Antibody mutations against a Clostridiaceae acyl carrier protein

The target is an acyl carrier protein from a Clostridiaceae bacterium. Its site is mostly helical, with hydrophobic side chains set among acidic ones. All structures and binding effects described here are computed predictions, not measurements.

Target sequence: MKMPNQAKESIAKIVSGALAAVTGQSEDQFNEHTDLIRDLDMDSLALYELVIELEEHYHLQITDEDIDRIKTMGDIISFIGRKLDPGAK

Starting antibody Fv: VH: EVQLVESGPGLVKPSETLSLTCTVSRFSISFQSWTWIRQPPGKGLEWIGGIDDLRDTTYSSWAKSRVTISVDTSKNQFSLKLSSVTAADTAVYYCARVIRRRERGLYVINLWGQGTLVTVSS VL: DIQMTQSPSSLSASVGDRVTITCQSIKSINDNTLGWYQQKPGKAPKLLIYEASSLRSGVPSRFSGSGSGTDFTLTISSLQPEDFATYYCAGYDSDSGVSTFGQGTKVEIK

The two are predicted to dock like this:
């Protein structure tokens, strides 16, 4: 399901900021295809730290099963988009 | 960007209660696990106890009779009270965040405050 | 509470040495819920290794952890000047919910 572009861009900004905070890397290097492990060298603990930041910002719960499905920045954006608008349209 | 800051009196008289507060920035204290650790001068780290995301408290065996850990969600703080202190309770006290994933068996103290020295002296 | 015994209590080593620190639990640590922490004077501890063998992101690859059950090891393959510090293991007992630190191992310049 496609999100509206404006909502997707807003989520992308927040996710990009959280990734930069956790990894110490520049946001300029991130895009939807950025692989969290291969491109950013995130370990499991860094991924859990990212999840904590996103849970707080969006007031969401992100399960371990959800985390296992996340591989790229785009996966995070899509996941959050679905959680914020699960049944509308 | 998350910061933990210990605050409280640096000097406590024997037999009184040591009272410390940890202020957590940016994150709700209610959804995570938190712990207190201390270190007497020149000695090793001592785990005191913790409070989890379900508000259950757990204490080391030495701490059970004298320690209370509590949460104030309105101030986004958790606190340590240690009663009936002696000189042996002189230590640097750290508050810390625990990343805990029960299904994964994960328990990691990943973020520490700077620590605050509490001296017990007449 | 589980008891965690580190060995040795202190050691002297030179830059480039291989350093091995052991941590032994009286009770088996379920799911290898054991961490290794580094502490320099006047600073809070810093996580190096979690789940017994997983390297924290940003920690140099010369650090490694191994072991399971009751016996755990931290290895520094080639000691660097910045590695002179005190090292602690910490085990978590899932039955009681209690965490316990070892007594620490001070690594000093020879």
């Amino acid at each position: 399901m496609k999100m509206p572009n404006q909502a997707k861009e807003s989520i992308a900004k927040i996710v990009s900021g959280a990734l930069a905070a956790v990894t110490g890397q520049s946001e300029d290097q991130f895009n939807e295809h950025t692989d969290l492990i291969r491109d950013l060298d995130m370990d499991s603990l860094a991924l859990y730290e990212l999840v904590i930041e996103l849970e707080e910002h969006y007031h969401l719960q992100i399960t371990d099963e959800d985390i296992d499905r996340i591989k790229t920045m785009g996966d995070i954006i899509s996941f959050i988009g679905r959680k914020l608008d699960p049944g509308a349209k | 960007e998350v910061q933990l800051v210990e605050s409280g009196p640096g000097l406590v008289k024997p037999s009184e209660t040591l009272s410390l507060t940890c202020t957590v920035s940016r994150f709700s204290i209610s959804f995570q696990s938190w712990t207190w650790i201390r270190q007497p001068p020149g000695k090793g780290l001592e785990w005191i106890g913790g409070i989890d995301d379900l508000r259950d408290t757990t204490y080391s065996s030495w701490a059970k009779s004298r320690v209370t850990i509590s949460v104030d969600t309105s101030k986004n703080q958790f606190s340590l009270k240690l009663s009936s202190v002696t000189a042996a309770d002189t230590a640097v006290y750290y508050c810390a965040r625990v990343i805990r994933r029960r299904e994964r068996g994960l328990y990691v103290i990943n973020l520490w405050g700077q620590g605050t020295l509490v001296t017990v002296s007449s | 509470d589980i008891q965690m015994t580190q060995s040795p209590s202190s050691l002297s080593a030179s830059v480039g040495d291989r350093v091995t620190i052991t941590c032994q639990s009286i009770k088996s640590i379920n799911d290898n819920t054991l961490g290794w922490y580094q502490q320099k004077p006047g600073k809070a501890p810093k996580l190096l290794i979690y789940e017994a063998s997983s390297l924290r992101s940003g920690v140099p690859s010369r650090f490694s952890g191994s072991g399971s059950g009751t016996d755990f090891t931290l290895t520094i393959s080639s000691l660097q000047p910045e590695d002179f510090a005190t090292y602690y293991c910490a085990g978590y007992d899932s039955d009681s919910g209690v965490s316990t630190f070892g007594q620490g191992t001070k690594v000093e310049i020879k």

Antibody residues are marked HC (heavy chain) or LC (light chain) and numbered sequentially along each chain; unmarked residues are the target's. Each trial is compared with the reference, the best design so far, initially the starting Fv.

Problem 1. What does HC p.Arg97Gln + LC p.Tyr50Ile + LC p.Arg56Lys do?

Solution. The combination is predicted to weaken binding and is dropped. In CDR-H3, HC Gln97 loses arginine's faint contact with Glu49 and Ile52. Framework residue LC Ile50 still touches Leu45 but lacks tyrosine's hydrogen bonds to Asp43 and the Ser44 and Leu45 backbone. In CDR-L2, the shorter LC Lys56 keeps Leu45 but loses the Glu49 salt bridge. Lost polar contacts may be responsible, though no mutation can be singled out.

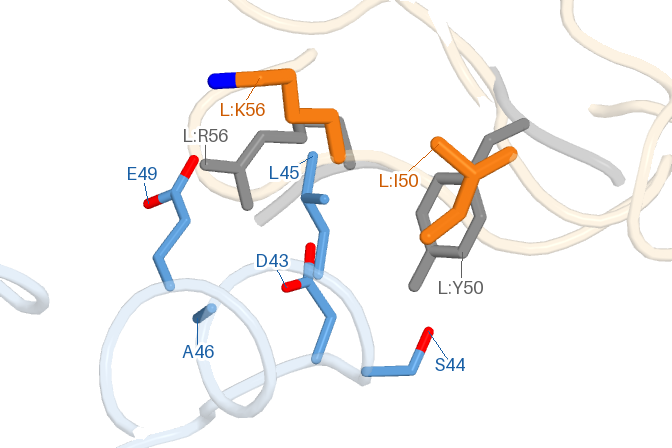
LC p.Tyr50Ile and LC p.Arg56Lys near Asp43, Leu45 and Glu49, with old side chains gray, new ones orange and target residues blue. Throughout, dashed lines are the polar contacts of just the one model drawn; only those that persist from model to model count as bonds in the text.

Problem 2. How does HC p.Ile99Gln, in CDR-H3, fare?

Solution. Predicted binding is about the same, so the reference stands. Isoleucine lies against Leu45, Tyr48 and Ile52; glutamine gives up Ile52 but keeps the others. This hydrophobic patch apparently tolerates a polar neighbor.

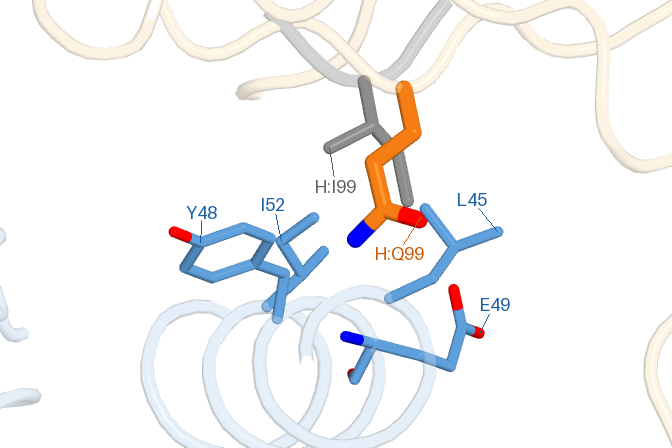
HC p.Ile99Gln beside Leu45, Tyr48 and Ile52.

Problem 3. What follows from HC p.Gln32Asn, in CDR-H1?

Solution. It is predicted to strengthen binding and becomes the reference. Glutamine rests against Ile52, whereas the shorter asparagine only grazes Ile52 and Glu56. Elsewhere, LC Tyr50 gains a hydrogen bond to Ser44 and HC Phe27 leaves Ile52. A smaller amide may let the interface settle, but the contacts give no clear explanation.

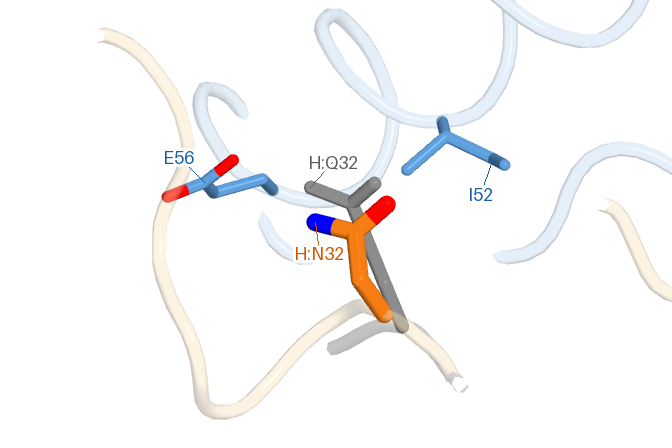
HC p.Gln32Asn near Ile52 and Glu56, with the old binder laid onto the new pose.

Problem 4. What is the effect of LC p.Tyr50Thr?

Solution. Binding is predicted to hold steady, and the mutation is not kept. Threonine merely brushes Ser44 and Leu45, surrendering tyrosine's hydrogen bonds there and to Asp43. New hydrogen bonds, including LC Glu51 to Ser44, may compensate.

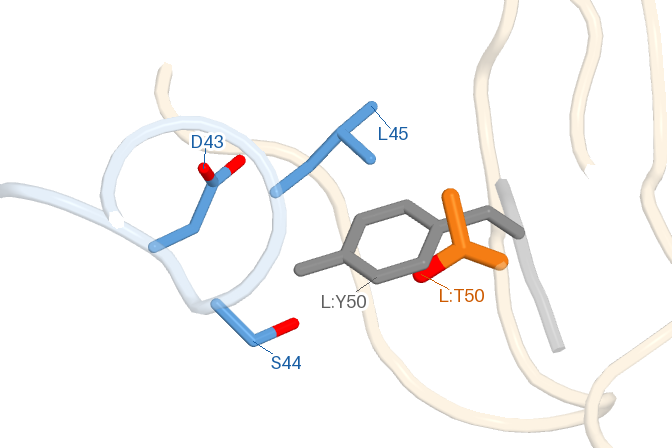
LC p.Tyr50Thr beside Asp43, Ser44 and Leu45.

Problem 5. How does LC p.Arg56Ser compare?

Solution. This design is predicted to bind far worse and is discarded. The reference's arginine forms salt bridges with Asp43 and Glu49 while lying against Leu45. Serine, short and neutral, scarcely reaches Asp43, and neighboring LC Ser57 loses its hydrogen bonds to the Asp41 and Asp43 backbone. This acidic spot seems to need both reach and positive charge.

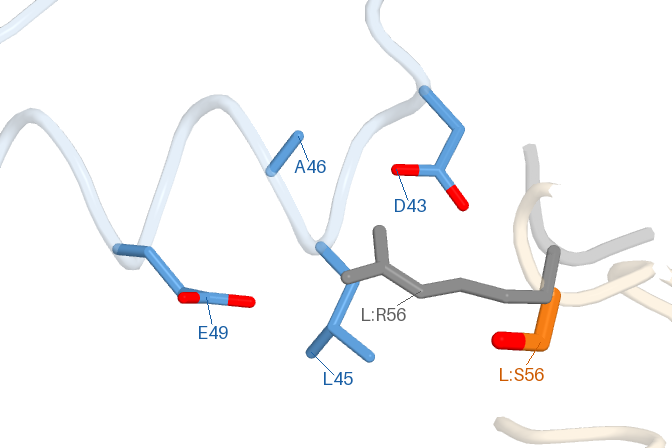
LC p.Arg56Ser near Asp43, Leu45 and Glu49.

Problem 6. What does HC p.Arg101Trp + HC p.Leu106Gly + LC p.Glu51Lys do?

Solution. Together they are predicted to diminish binding greatly, and the reference stays. In CDR-H3, HC Arg101 has salt bridges to Glu55 and Asp64, and both it and HC Leu106 contact Tyr48; in CDR-L2, LC Glu51 grazes Ser44. The mutant cannot be placed reliably on the target, so there are no new contacts to explain the loss.

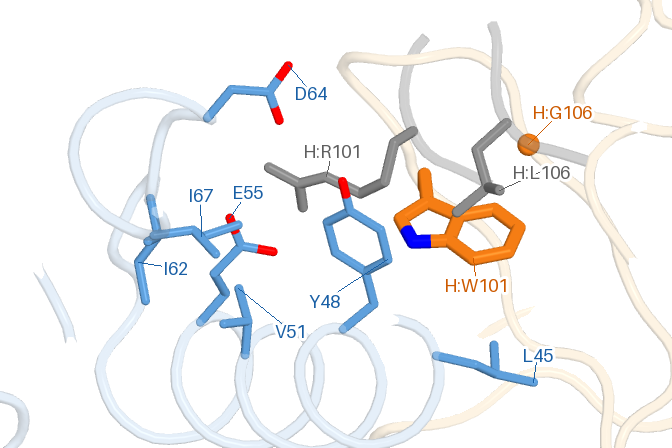
HC p.Arg101Trp and HC p.Leu106Gly near Tyr48, Glu55 and Asp64.

Problem 7. What about HC p.Arg101Trp alone?

Solution. It is predicted to boost binding and joins the reference. Tryptophan gives up arginine's salt bridges but nestles against Tyr48, Val51, Ile52, Glu55, Ile62 and Ile67, hydrogen-bonding to Asp64. HC Arg102 takes over the Glu55 salt bridge and the hydrogen bond to Ile62's backbone. A broad ring probably suits this largely hydrophobic pocket. The previous loss therefore seems to involve one or both accompanying mutations.

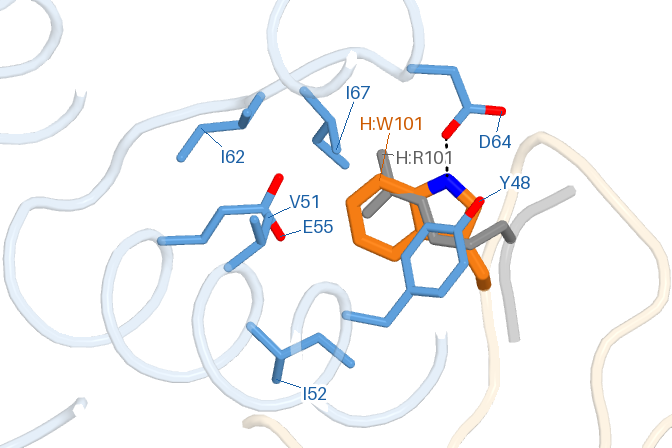
HC p.Arg101Trp among Tyr48, Val51, Ile52, Ile62, Asp64 and Ile67.

Problem 8. How does HC p.Asn32Ile fare?

Solution. The model predicts weaker binding, so asparagine stays. Isoleucine presses against Ile52, which asparagine only skims along with Glu56. As with the original glutamine, closer contact with Ile52 does not pay, suggesting that a compact polar residue fits best.

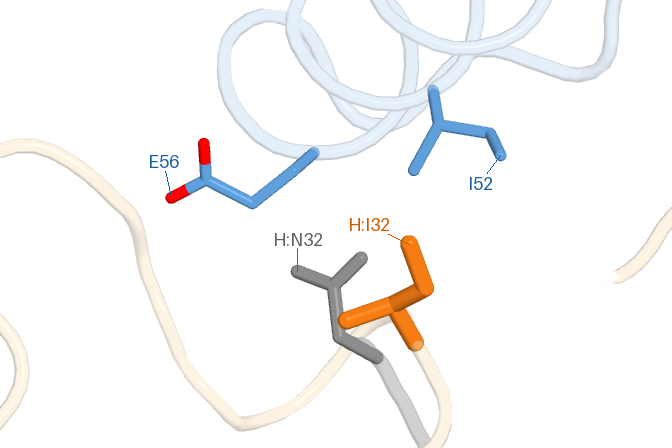
HC p.Asn32Ile beside Ile52 and Glu56.

Problem 9. What follows from HC p.Phe31Leu + HC p.Arg97Lys + LC p.Tyr50Trp?

Solution. The result is predicted to bind better, and all three are carried forward. In CDR-H1, HC Leu31 adds Glu55 to phenylalanine's Glu56 contact. HC Lys97 preserves the Glu49 salt bridge that arginine makes by this stage. LC Trp50 covers Ser44 and Leu45 without tyrosine's hydrogen bonds. Meanwhile HC Phe27 gains Ala21 and Val22, and the HC Ser28 backbone hydrogen-bonds to Glu53. A better-seated CDR-H1 may contribute, but the credit cannot be divided.

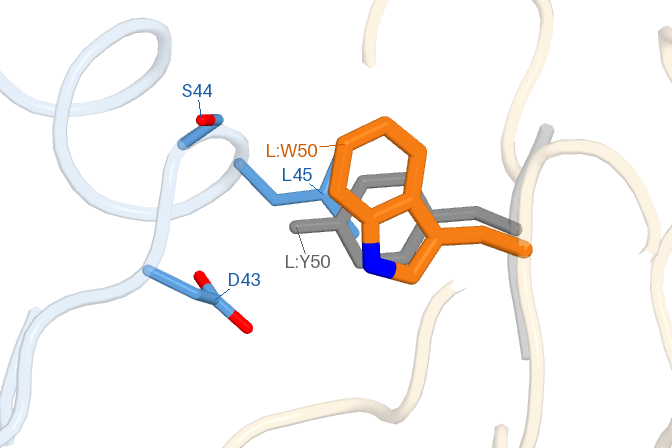
LC p.Tyr50Trp beside Asp43, Ser44 and Leu45.

Problem 10. What does HC p.Arg26Gly + HC p.Arg104Lys + LC p.Arg56Gly do?

Solution. These mutations are predicted to weaken binding sharply, and none is kept. HC Gly26, in CDR-H1, retains only a trace of arginine's Ala21 contact. HC Lys104, in CDR-H3, loses the hydrogen bond to Tyr48 and hardly meets it. LC Gly56 abandons Leu45 and the Asp43 and Glu49 salt bridges, while LC Ser57 loses bonds to Asp41 and Asp43. The resemblance to trial 5 makes LC Gly56 a suspect, though the others may contribute.

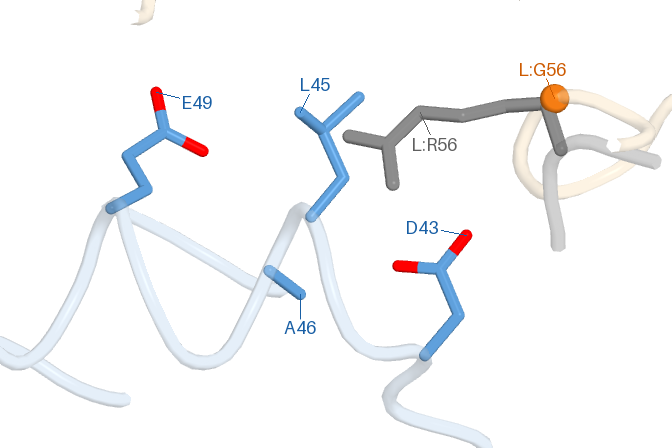
LC p.Arg56Gly near Asp43, Leu45 and Glu49.

Problem 11. What is the effect of LC p.Arg56Tyr?

Solution. Predicted binding is much worse, so arginine remains. No dependable arrangement of the complex emerges, leaving tyrosine's contacts unknown. Its neutral ring cannot replace the salt bridges to Asp43 and Glu49, suggesting that bulk is no substitute for charge here.

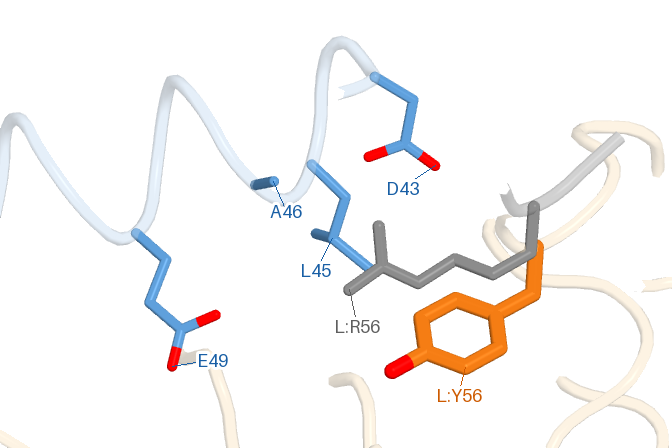
LC p.Arg56Tyr near Asp43, Leu45 and Glu49.

Problem 12. How does HC p.Phe27Arg, in CDR-H1, compare?

Solution. It is predicted to diminish binding substantially and is dropped. Phenylalanine spans Ala21, Val22 and Glu53. Arginine forms a salt bridge with Glu53 but leaves the hydrophobic pair, and HC Ser28 loses its hydrogen bonds to Glu53. The new charge pairing apparently cannot repay those losses.

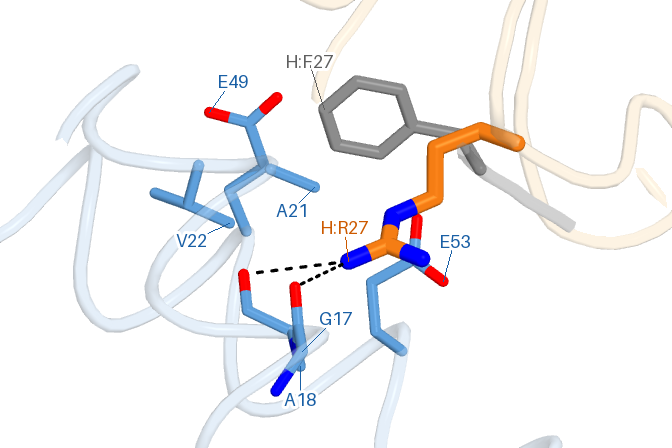
HC p.Phe27Arg near Ala21, Val22 and Glu53.

Problem 13. What about HC p.Phe27Leu?

Solution. Leucine is predicted to bind worse, and phenylalanine stays. It keeps the Glu53 contact but also misses Ala21 and Val22. Hydrophobicity alone seems insufficient; covering this patch probably takes the ring's breadth.

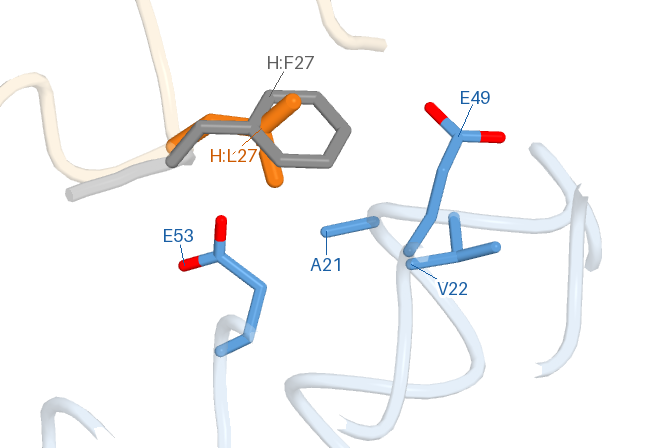
HC p.Phe27Leu near Ala21, Val22 and Glu53.

Problem 14. What follows from HC p.Asn32Tyr?

Solution. The mutation is predicted to weaken binding and is set aside. Asparagine now hydrogen-bonds to Glu53; tyrosine does too, and adds contact with Ile52. However, HC Phe27 loses Ala21 and Val22, and the HC Ser28 backbone releases Glu53. The bulky ring may unseat the loop.

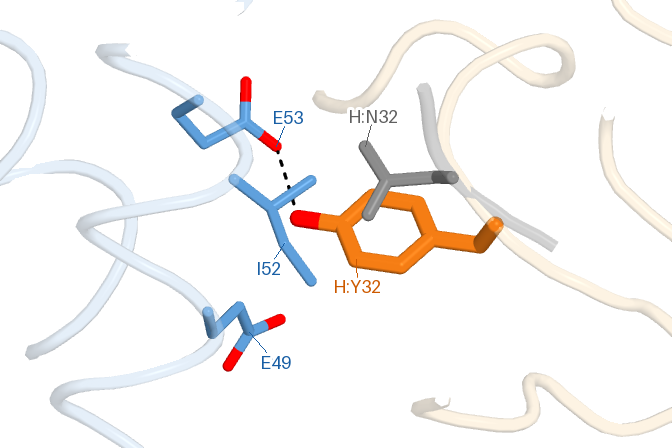
HC p.Asn32Tyr beside Ile52 and Glu53.

Problem 15. How does HC p.Leu31Asn fare?

Solution. Predicted binding is essentially unchanged, so leucine is retained. Asparagine keeps the Glu56 contact but loses Glu55, and HC Ser28 drops a hydrogen bond to Glu53. This acidic stretch seems to accept polar and nonpolar partners alike.

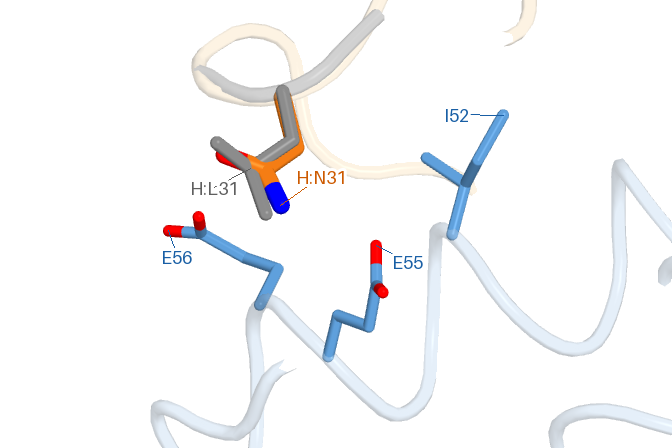
HC p.Leu31Asn beside Glu55 and Glu56.

The best design comes from trial 9 and carries HC p.Phe31Leu + HC p.Gln32Asn + HC p.Arg97Lys + HC p.Arg101Trp + LC p.Tyr50Trp. It is predicted to bind far better than the start, with a confidently modelled interface.

Final sequence: VH: EVQLVESGPGLVKPSETLSLTCTVSRFSISLNSWTWIRQPPGKGLEWIGGIDDLRDTTYSSWAKSRVTISVDTSKNQFSLKLSSVTAADTAVYYCAKVIRWRERGLYVINLWGQGTLVTVSS VL: DIQMTQSPSSLSASVGDRVTITCQSIKSINDNTLGWYQQKPGKAPKLLIWEASSLRSGVPSRFSGSGSGTDFTLTISSLQPEDFATYYCAGYDSDSGVSTFGQGTKVEIK

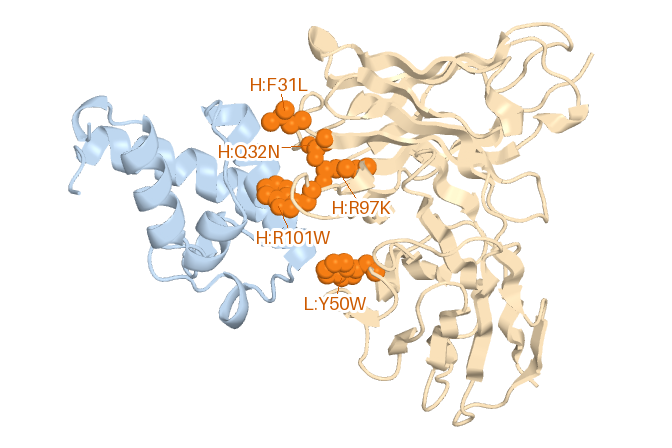
The whole final complex, with the target pale blue, the binder pale orange and side chains that differ from the start as orange spheres.

The predictions favor arginine at LC 56, bridging Asp43 and Glu49; tryptophan at HC 101, filling the pocket around Tyr48, Val51, Ile62 and Ile67; phenylalanine at HC 27, covering Ala21 and Val22; and compact, polar asparagine at HC 32, beside Glu53. HC 31, HC 99 and LC 50 appear more forgiving. The predictions disfavor neutral residues at LC 56, losing the ring at HC 27, and bulky or hydrophobic side chains at HC 32. Acidic as this target is, they favor positive charge only where it does not cost hydrophobic contact.